User: The target is a bacterial 8-oxo-dGTP diphosphatase.

Target sequence: MKKIRVVAAVIRAVNNENKPVIFATQRGYGEFKGGWEFPGGKIESGETPQQALKREIMEELDTEIAVGELIDTIEYDYPDFHLSMDCFWCEVIHGELILKEAEDAKWLTKEHLADVKWLPADVTLIEKIGEALYETKDSK

Starting minibinder sequence: MNEVTKEEVREFYRLAAKELKKRGFTIVIMPSDKKFRKRFKEKGEVRKTLKNPNETVEVEFYREDGKIVVEVRRIR

Backbone model:
């Protein structure tokens, strides 16, 4: 079975109501078009996961991010390949998160994580992200 | 000359996104770099319409006297 290593950025911010939010994008092309995910992509030869993530976010969103702590590594079996996805907390350093390939995007609060249809691999991460957002707010 | 570099497209988009954010557009969708460059080469400009709940705007991208210009106009 073919293995594909990818990285995903869970870009977090605080909205106008001082609530934690994360940035999700809707695929605009390819397999699973229309499904929701965190932005990212494949790790290329010679890159660290962090380098790959910074590259992918700049290419897709014209945005520089800080790559923070690893949230989890998601392992998921699709029919044709095995996905290994390293998911990191990220923050925007510079840029406006301009969509050039995604069909849509949303900033989601904990309460609205279910408002979009997540891709299968991303579903397993959502409960962990929801709890982490709540815990971060409480620890402040 | 109607050609633009990837760096010029990035500057066009950065200028547009800053102005659109001031107007309350929180999600900004633009053509891919390839589509922008093709259209700009063909017509000397690119236009993009965006909507939010309060207004519809047209963003125009062109050069004037060798300088990159981005204009945002309300059309509804």
């Amino acid at each position: 079975m073919k293995k594909i290593r990818v990285v995903a950025a869970v870009i977090r911010a605080v909205n106008n109501e001082n609530k934690p939010v994360i940035f999700a994008t809707q695929r605009g092309y390819g397999e699973f078009k229309g499904g929701w995910e965190f932005p990212g992509g494949k790790i290329e030869s010679g890159e660290t996961p962090q380098q790959a993530l910074k590259r992918e976010i700049m290419e897709e969103l014209d945005t520089e991010i800080a790559v923070g702590e690893l949230i989890d590594t998601i392992e998921y079996d699709y029919p044709d390949f095995h996905l290994s996805m390293d998911c990191f907390w990220c923050e925007v350093i510079h840029g406006e998160l301009i969509l050039k390939e995604a069909e849509d995007a949303k900033w989601l609060t904990k309460e609205h994580l279910a408002d979009v249809k997540w891709l299968p691999a991303d579903v397993t991460l959502i409960e962990k992200i929801g709890e982490a957002l709540y815990e971060t707010k409480d620890s402040k | 000359m109607n050609e633009v570099t990837k760096e010029e497209v990035r500057e066009f988009y950065r200028l547009a996104a800053k102005e659109l954010k001031k107007r309350g557009f929180t999600i900004v969708i633009m053509p891919s770099d390839k589509k922008f460059r093709k259209r700009f080469k063909e017509k000397g400009e690119v236009r993009k319409t965006l909507k939010n709940p309060n207004e519809t705007v047209e963003v125009e991208f062109y050069r004037e006297d060798g300088k990159i210009v981005v204009e945002v106009r309300r059309i509804r």

Expert: All structures and outcomes here are computed predictions rather than measurements, so real binding may differ.

User: Should the binder edits I29K and R63K be avoided?

Expert: No, they boost predicted binding, and this mutant becomes the parent sequence. In the binder's loop, I29 rests against target L99. K29 keeps that contact and adds a salt bridge to target E103, plausibly because lysine has a greasy stem and a charged tip. The binder also shifts, bringing its R10 against target M58 and its D33 against target K100, though near the like-charged target D62. Binder position 63 makes no lasting contact either way, so I29K is the likelier contributor.

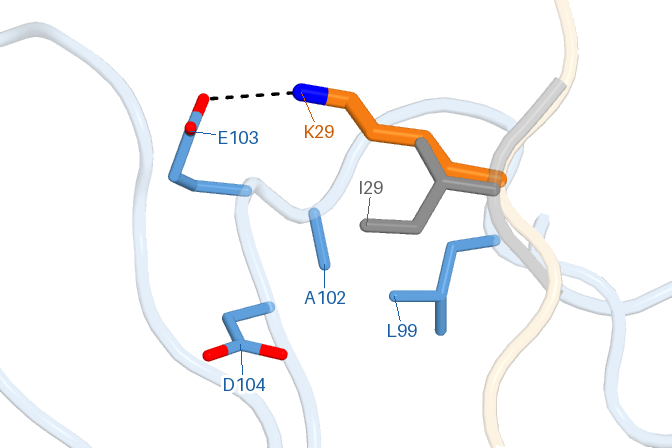
I29K, with the old side chain gray, the new one orange, and target L99, A102, E103 and D104 blue. Each close-up shows one of several predicted models, with close polar atoms joined by dashes; the text follows the consensus of the predictions, so the two can differ.

User: True or false: the R14S, V28F mutant binds less tightly than the parent sequence.

Expert: False; it is predicted to bind more tightly, and both edits are kept. R14S, in the first helix, gives up glancing contacts with target H94, E96 and I98. In the loop, F28 retains the backbone hydrogen bond to target L99 and adds packing against E96 and I98, while binder A17 loses touch with I98. The larger ring may cover this patch better, though neither edit is tested alone.

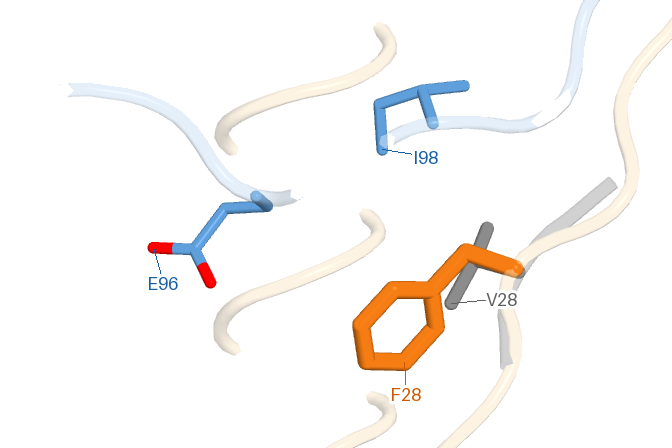
V28F beside target E96 and I98.

User: Should Y13F with S32Y go into affinity maturation?

Expert: No; the pair is predicted to undermine binding badly, leaving no reliable pose. In the parent sequence, Y13 on the first helix lies against target I98 and K100, and loop residue S32 only grazes K100. The lost hydroxyl at 13 or the added bulk at 32 could be responsible.

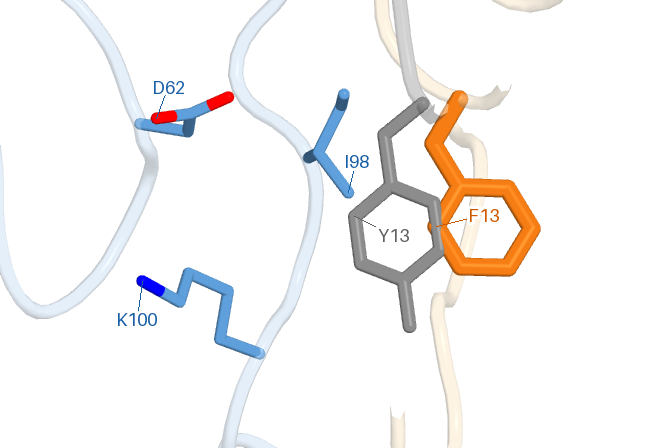
Y13F with target D62, I98 and K100.

User: Would the T5S, K18R, R39A mutant bind less well than the parent sequence?

Expert: No, it is expected to bind about as well, and the edits are not kept. These positions, in a loop and the first two helices, make no lasting target contact before or after.

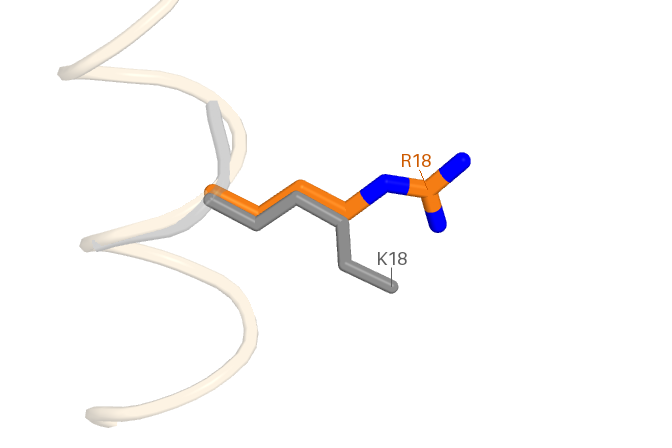
K18R, with no target residue close enough to draw.

User: Classify the R10A, Y13N, I27V mutant as affinity-enhancing, affinity-reducing or neutral.

Expert: Strongly affinity-reducing in the prediction, with no dependable placement. In the parent sequence, R10 on the first helix touches target M58 and forms a salt bridge with D62, Y13 covers target I98 and K100, and loop residue I27 meets target L99 and A105. All three side chains shrink, probably sacrificing both charge pairing and packing.

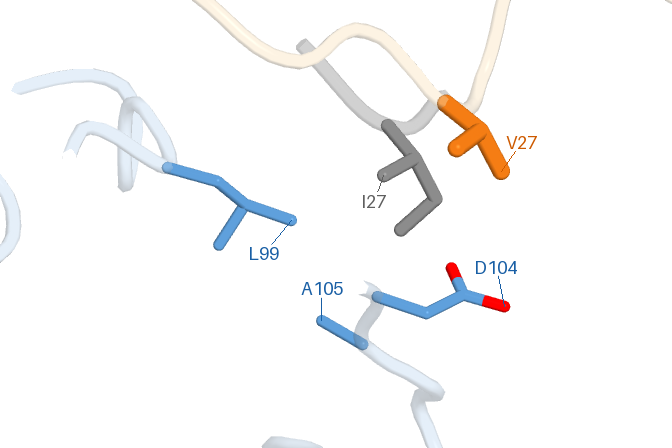
I27V laid onto the parent sequence's pose, near target L99, D104 and A105.

User: Do R10Q and K29V make this a weaker binder?

Expert: Yes, it is modelled as much weaker, and it sits differently. Binder Q10 touches target I98 instead of M58 and D62. Binder V29 touches target A105, giving up lysine's contact with L99, hydrogen bond to the A102 backbone and salt bridge with E103. Losing two charge pairs may explain the drop.

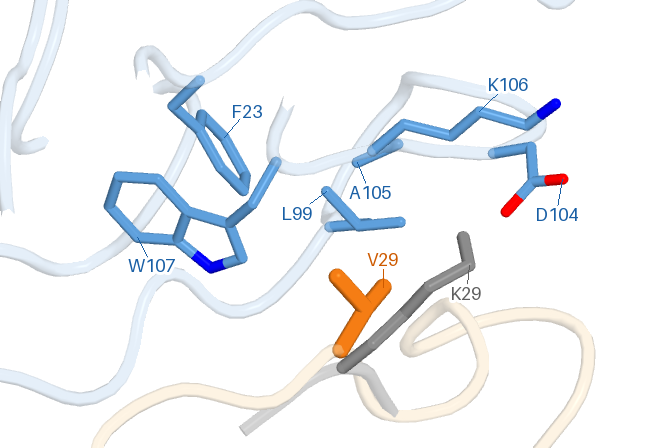
K29V, with the old binder laid onto the new pose, near target L99, D104 and A105.

User: Should Y13F with A17Y be avoided?

Expert: Yes, predicted binding drops sharply, and the pose becomes uncertain. Binder A17, on the first helix, sits against target E96, where tyrosine may not fit. Y13F again removes the hydroxyl from the ring lying on target I98 and K100. Both mutants carrying it fare badly, which casts suspicion on it without isolating it.

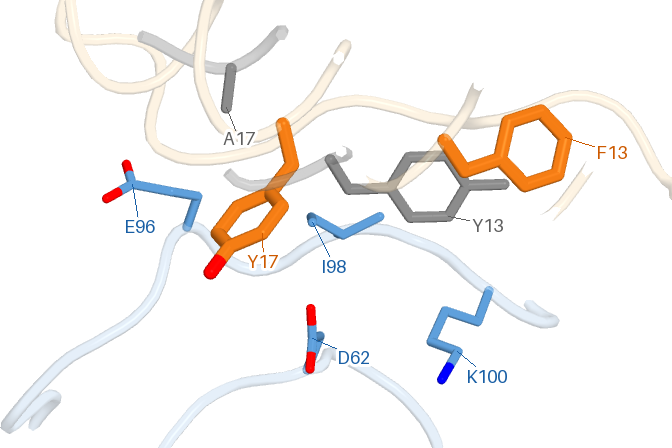
A17Y and Y13F with target D62, E96, I98 and K100.

User: True or false: the S14R, I27R mutant binds less tightly than the parent sequence.

Expert: True, far less tightly by prediction, with no convincing pose. S14R restores the starting residue at a position currently clear of the target. I27R therefore seems the likelier problem, putting a long, charged side chain where isoleucine meets the nonpolar target L99 and A105.

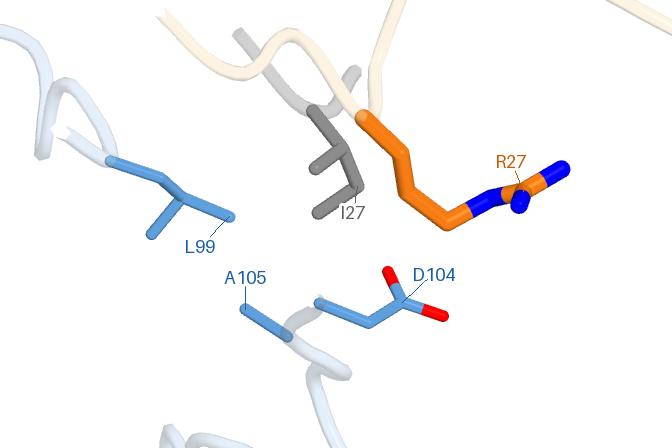
I27R laid onto the parent sequence's pose, beside target L99, D104 and A105.

User: Should E55M, Y62F and R76Q go into affinity maturation?

Expert: Yes; together they improve predicted binding, and this mutant becomes the parent sequence. Binder positions 55 and 62 lie on the second strand and 76 on the third. None holds a target contact before or after, so the contacts do not explain the gain.

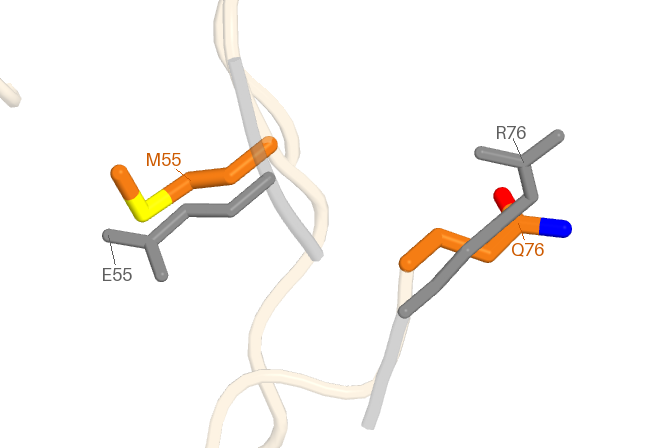
E55M and R76Q, with no target residue close enough to draw.

User: Would the R10K, M30Y mutant bind less well than the parent sequence?

Expert: Yes, far less well in the model, which cannot place it reliably. Lysine keeps the charge of binder R10 but may reach target D62 less easily. Loop residue M30 lies against target I98 and makes a backbone hydrogen bond with L99, an arrangement that a rigid ring might disturb.

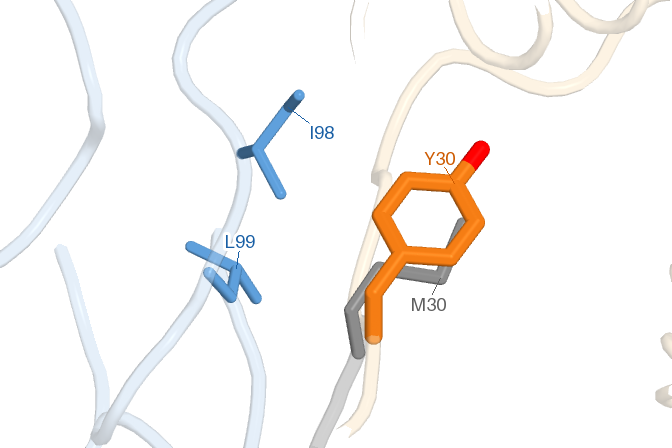
M30Y beside target I98 and L99.

User: How would you classify the effect of F28L with P31T on affinity?

Expert: As a large predicted reduction, with no trustworthy pose. Leucine replaces the binder ring that covers target E96 and I98. Binder P31 only brushes target K100, but proline restricts the backbone and may help hold the loop in shape. Either loss could matter.

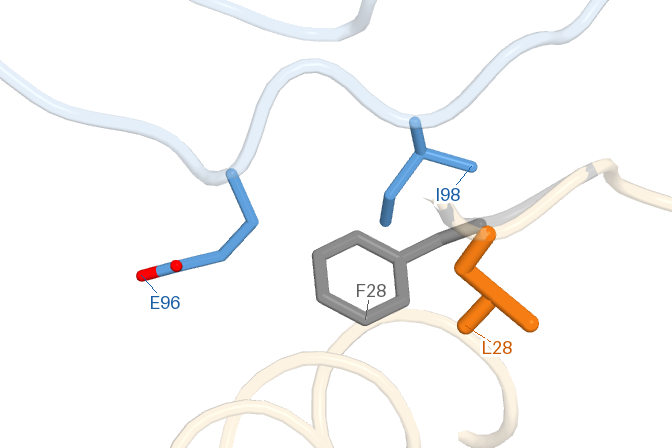
F28L beside target E96 and I98.

User: Is the binder weaker with R10I, Y13L and S32A?

Expert: Yes, it is predicted to be much weaker, and its placement is unresolved. Isoleucine cannot reproduce the salt bridge from binder R10 to target D62, and leucine lacks the flat ring that Y13 lays on target I98 and K100. Binder S32 hardly reaches the target, though its edit cannot be ruled out.

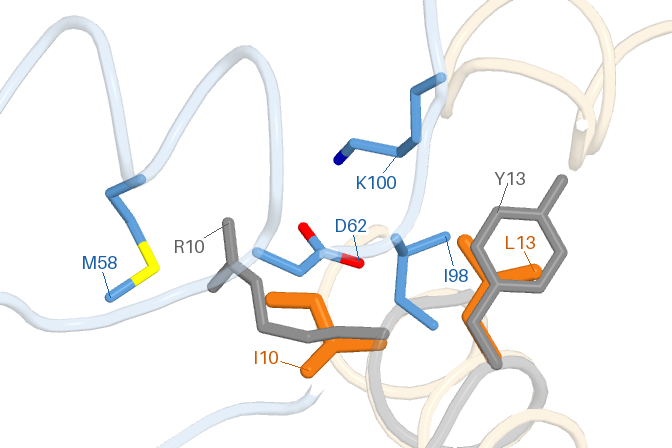
R10I and Y13L laid onto the parent sequence's pose, with target M58, D62, I98 and K100.

User: Should K48I and E60R be avoided?

Expert: Not necessarily; they are neutral for predicted binding, and the parent sequence stays as it is. These positions on the binder's first and second strands have no persistent target contact with either the old or the new side chains.

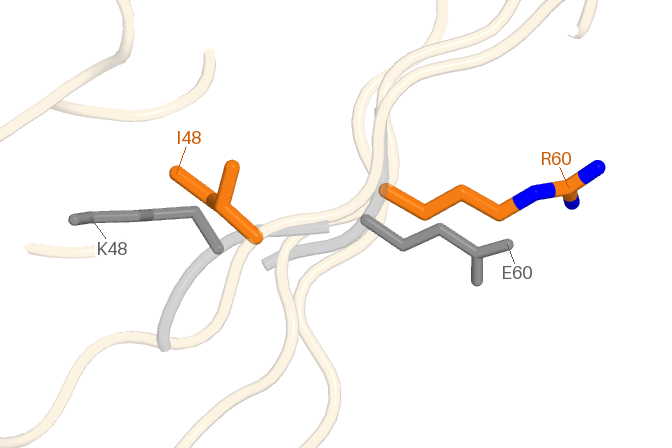
K48I and E60R, with no target residue close enough to draw.

User: True or false: the I27D, D33E mutant binds less tightly than the parent sequence.

Expert: True; computed binding is far weaker, and no clear pose emerges. I27D puts a charge where the binder meets target L99 and A105, and burying a charge is usually costly. D33E, in the second helix, stays acidic, but its extra length may upset the salt bridge with target K100.

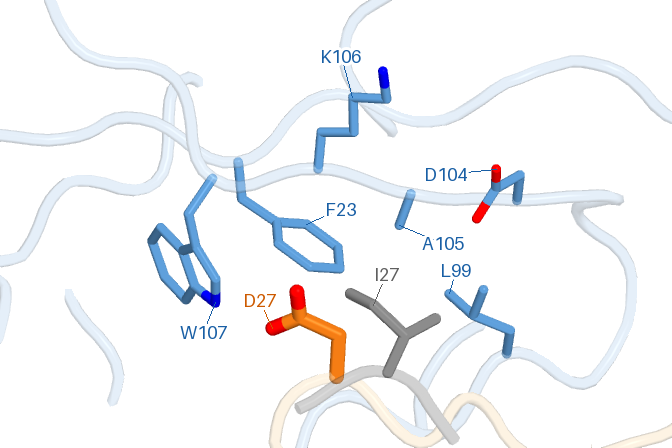
I27D laid onto the parent sequence's pose, near target F23, L99, D104 and A105.

User: Should A17L, I27L and K29A go into affinity maturation?

Expert: No; they are expected to weaken binding severely, with no reliable docking. K29A removes the charge that pairs with target E103, A17L adds bulk against target E96, and I27L reshapes the side chain on target L99 and A105. Their effects cannot be separated.

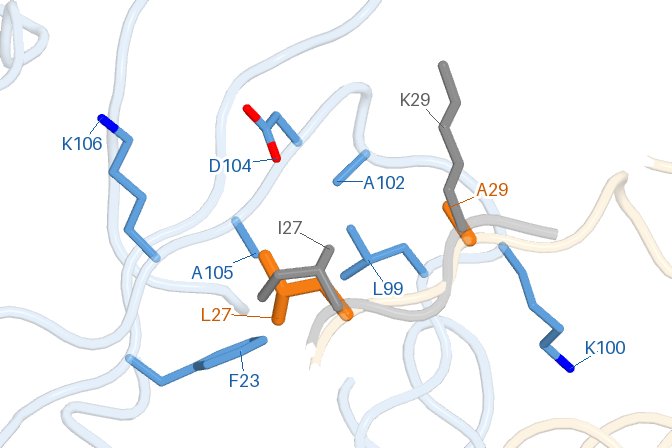
I27L and K29A laid onto the parent sequence's pose, near target L99, A102 and A105.

User: Would the K21Y, M30I mutant bind less well than the parent sequence?

Expert: Yes, much less well by prediction, and the pose is in doubt. Binder K21, on the first helix, forms a salt bridge with target E96 that tyrosine cannot make. Isoleucine branches close to the backbone and may disturb the way M30 meets target I98 and bonds to L99.

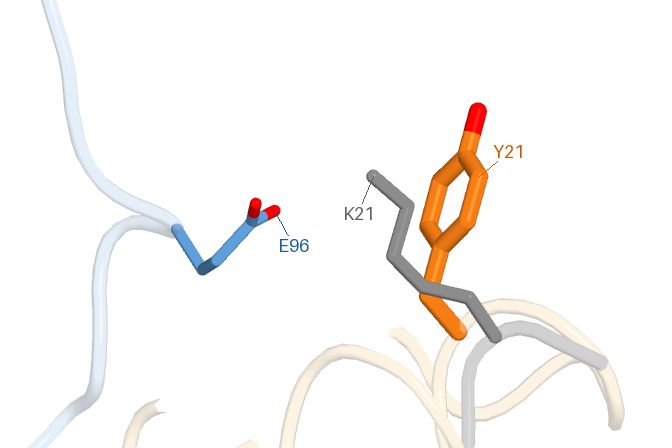
K21Y laid onto the parent sequence's pose, beside target E96.

User: Is the R10N, I27R mutant affinity-enhancing, affinity-reducing or neutral?

Expert: It is predicted to be strongly affinity-reducing, without a dependable pose. Short, neutral asparagine cannot replace binder R10 in its salt bridge with target D62, and arginine at 27 again brings charge to the nonpolar patch at target L99 and A105.

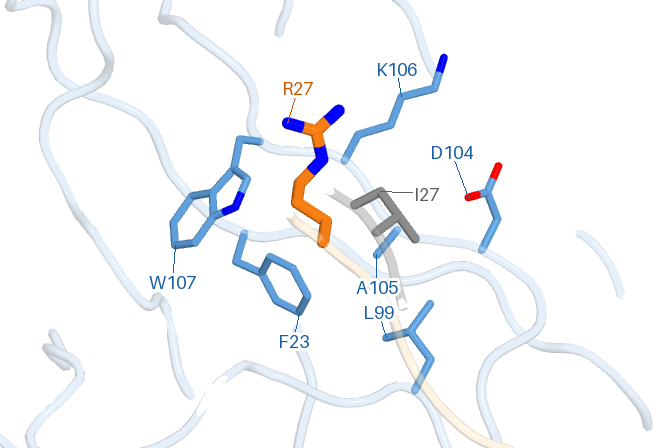
I27R laid onto the parent sequence's pose, near target F23, L99, A105 and W107.

User: Do K21M and D33I weaken the binder?

Expert: Yes, modelled binding is far weaker, with no settled placement. Binder K21 pairs with target E96, and binder D33 with target K100. Nonpolar replacements can form neither salt bridge, suggesting that at least one of these pairs matters.

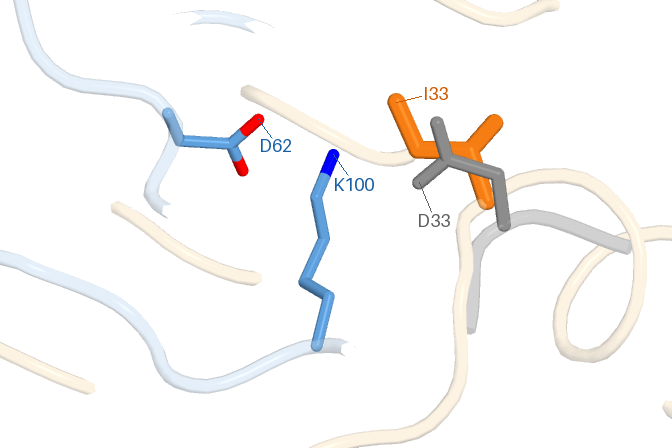
D33I laid onto the parent sequence's pose, with target D62 and K100.

User: Should I27L with F28V be avoided?

Expert: Yes, predicted binding falls steeply. Binder L27 still touches target L99 but loses A105. Binder V28 keeps target I98 and the backbone bond to L99 but loses E96. Elsewhere, binder A17 regains target I98, while R10 loses its packing and salt bridge with target D62, and D33 its packing against target K100. Even conservative loop edits seem able to loosen the wider interface.

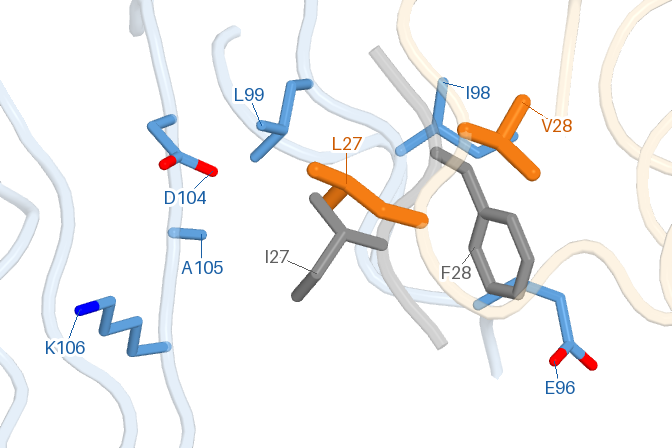
I27L and F28V with target E96, I98, L99 and A105.

User: Which design is best overall?

Expert: The one carrying R14S, V28F, I29K, E55M, Y62F, R63K and R76Q. It is predicted to bind far better than the starting design, with a confidently modelled interface.

Final sequence: MNEVTKEEVREFYSLAAKELKKRGFTIFKMPSDKKFRKRFKEKGEVRKTLKNPNMTVEVEFFKEDGKIVVEVRRIQ

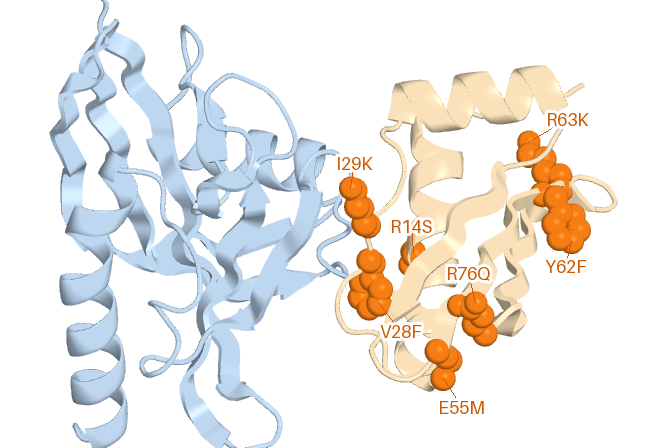
The final complex, with the target pale blue, the binder pale orange, and side chains that differ from the start as orange spheres.

User: What does this target want from a binder?

Expert: The predictions favor a loop whose backbone, at binder positions 28 and 30, hydrogen-bonds to target L99. Around it they favor closely fitting side chains: branched, nonpolar I27 on target L99 and A105, aromatic F28 on target E96 and I98, and flexible M30 on target I98. The first helix adds the Y13 ring on target I98 and K100, and small A17 against target E96.

They also favor complementary charges around this core, with binder R10, K21, K29 and D33 pairing with target D62, E96, E103 and K100, respectively.

Mutants that remove those charges, put a charge at 27, shrink 28, enlarge 17, or replace Y13 or M30 all fare much worse in the predictions. Positions away from the interface appear more tolerant. Because every mutant combines edits, these preferences for individual positions remain inferences.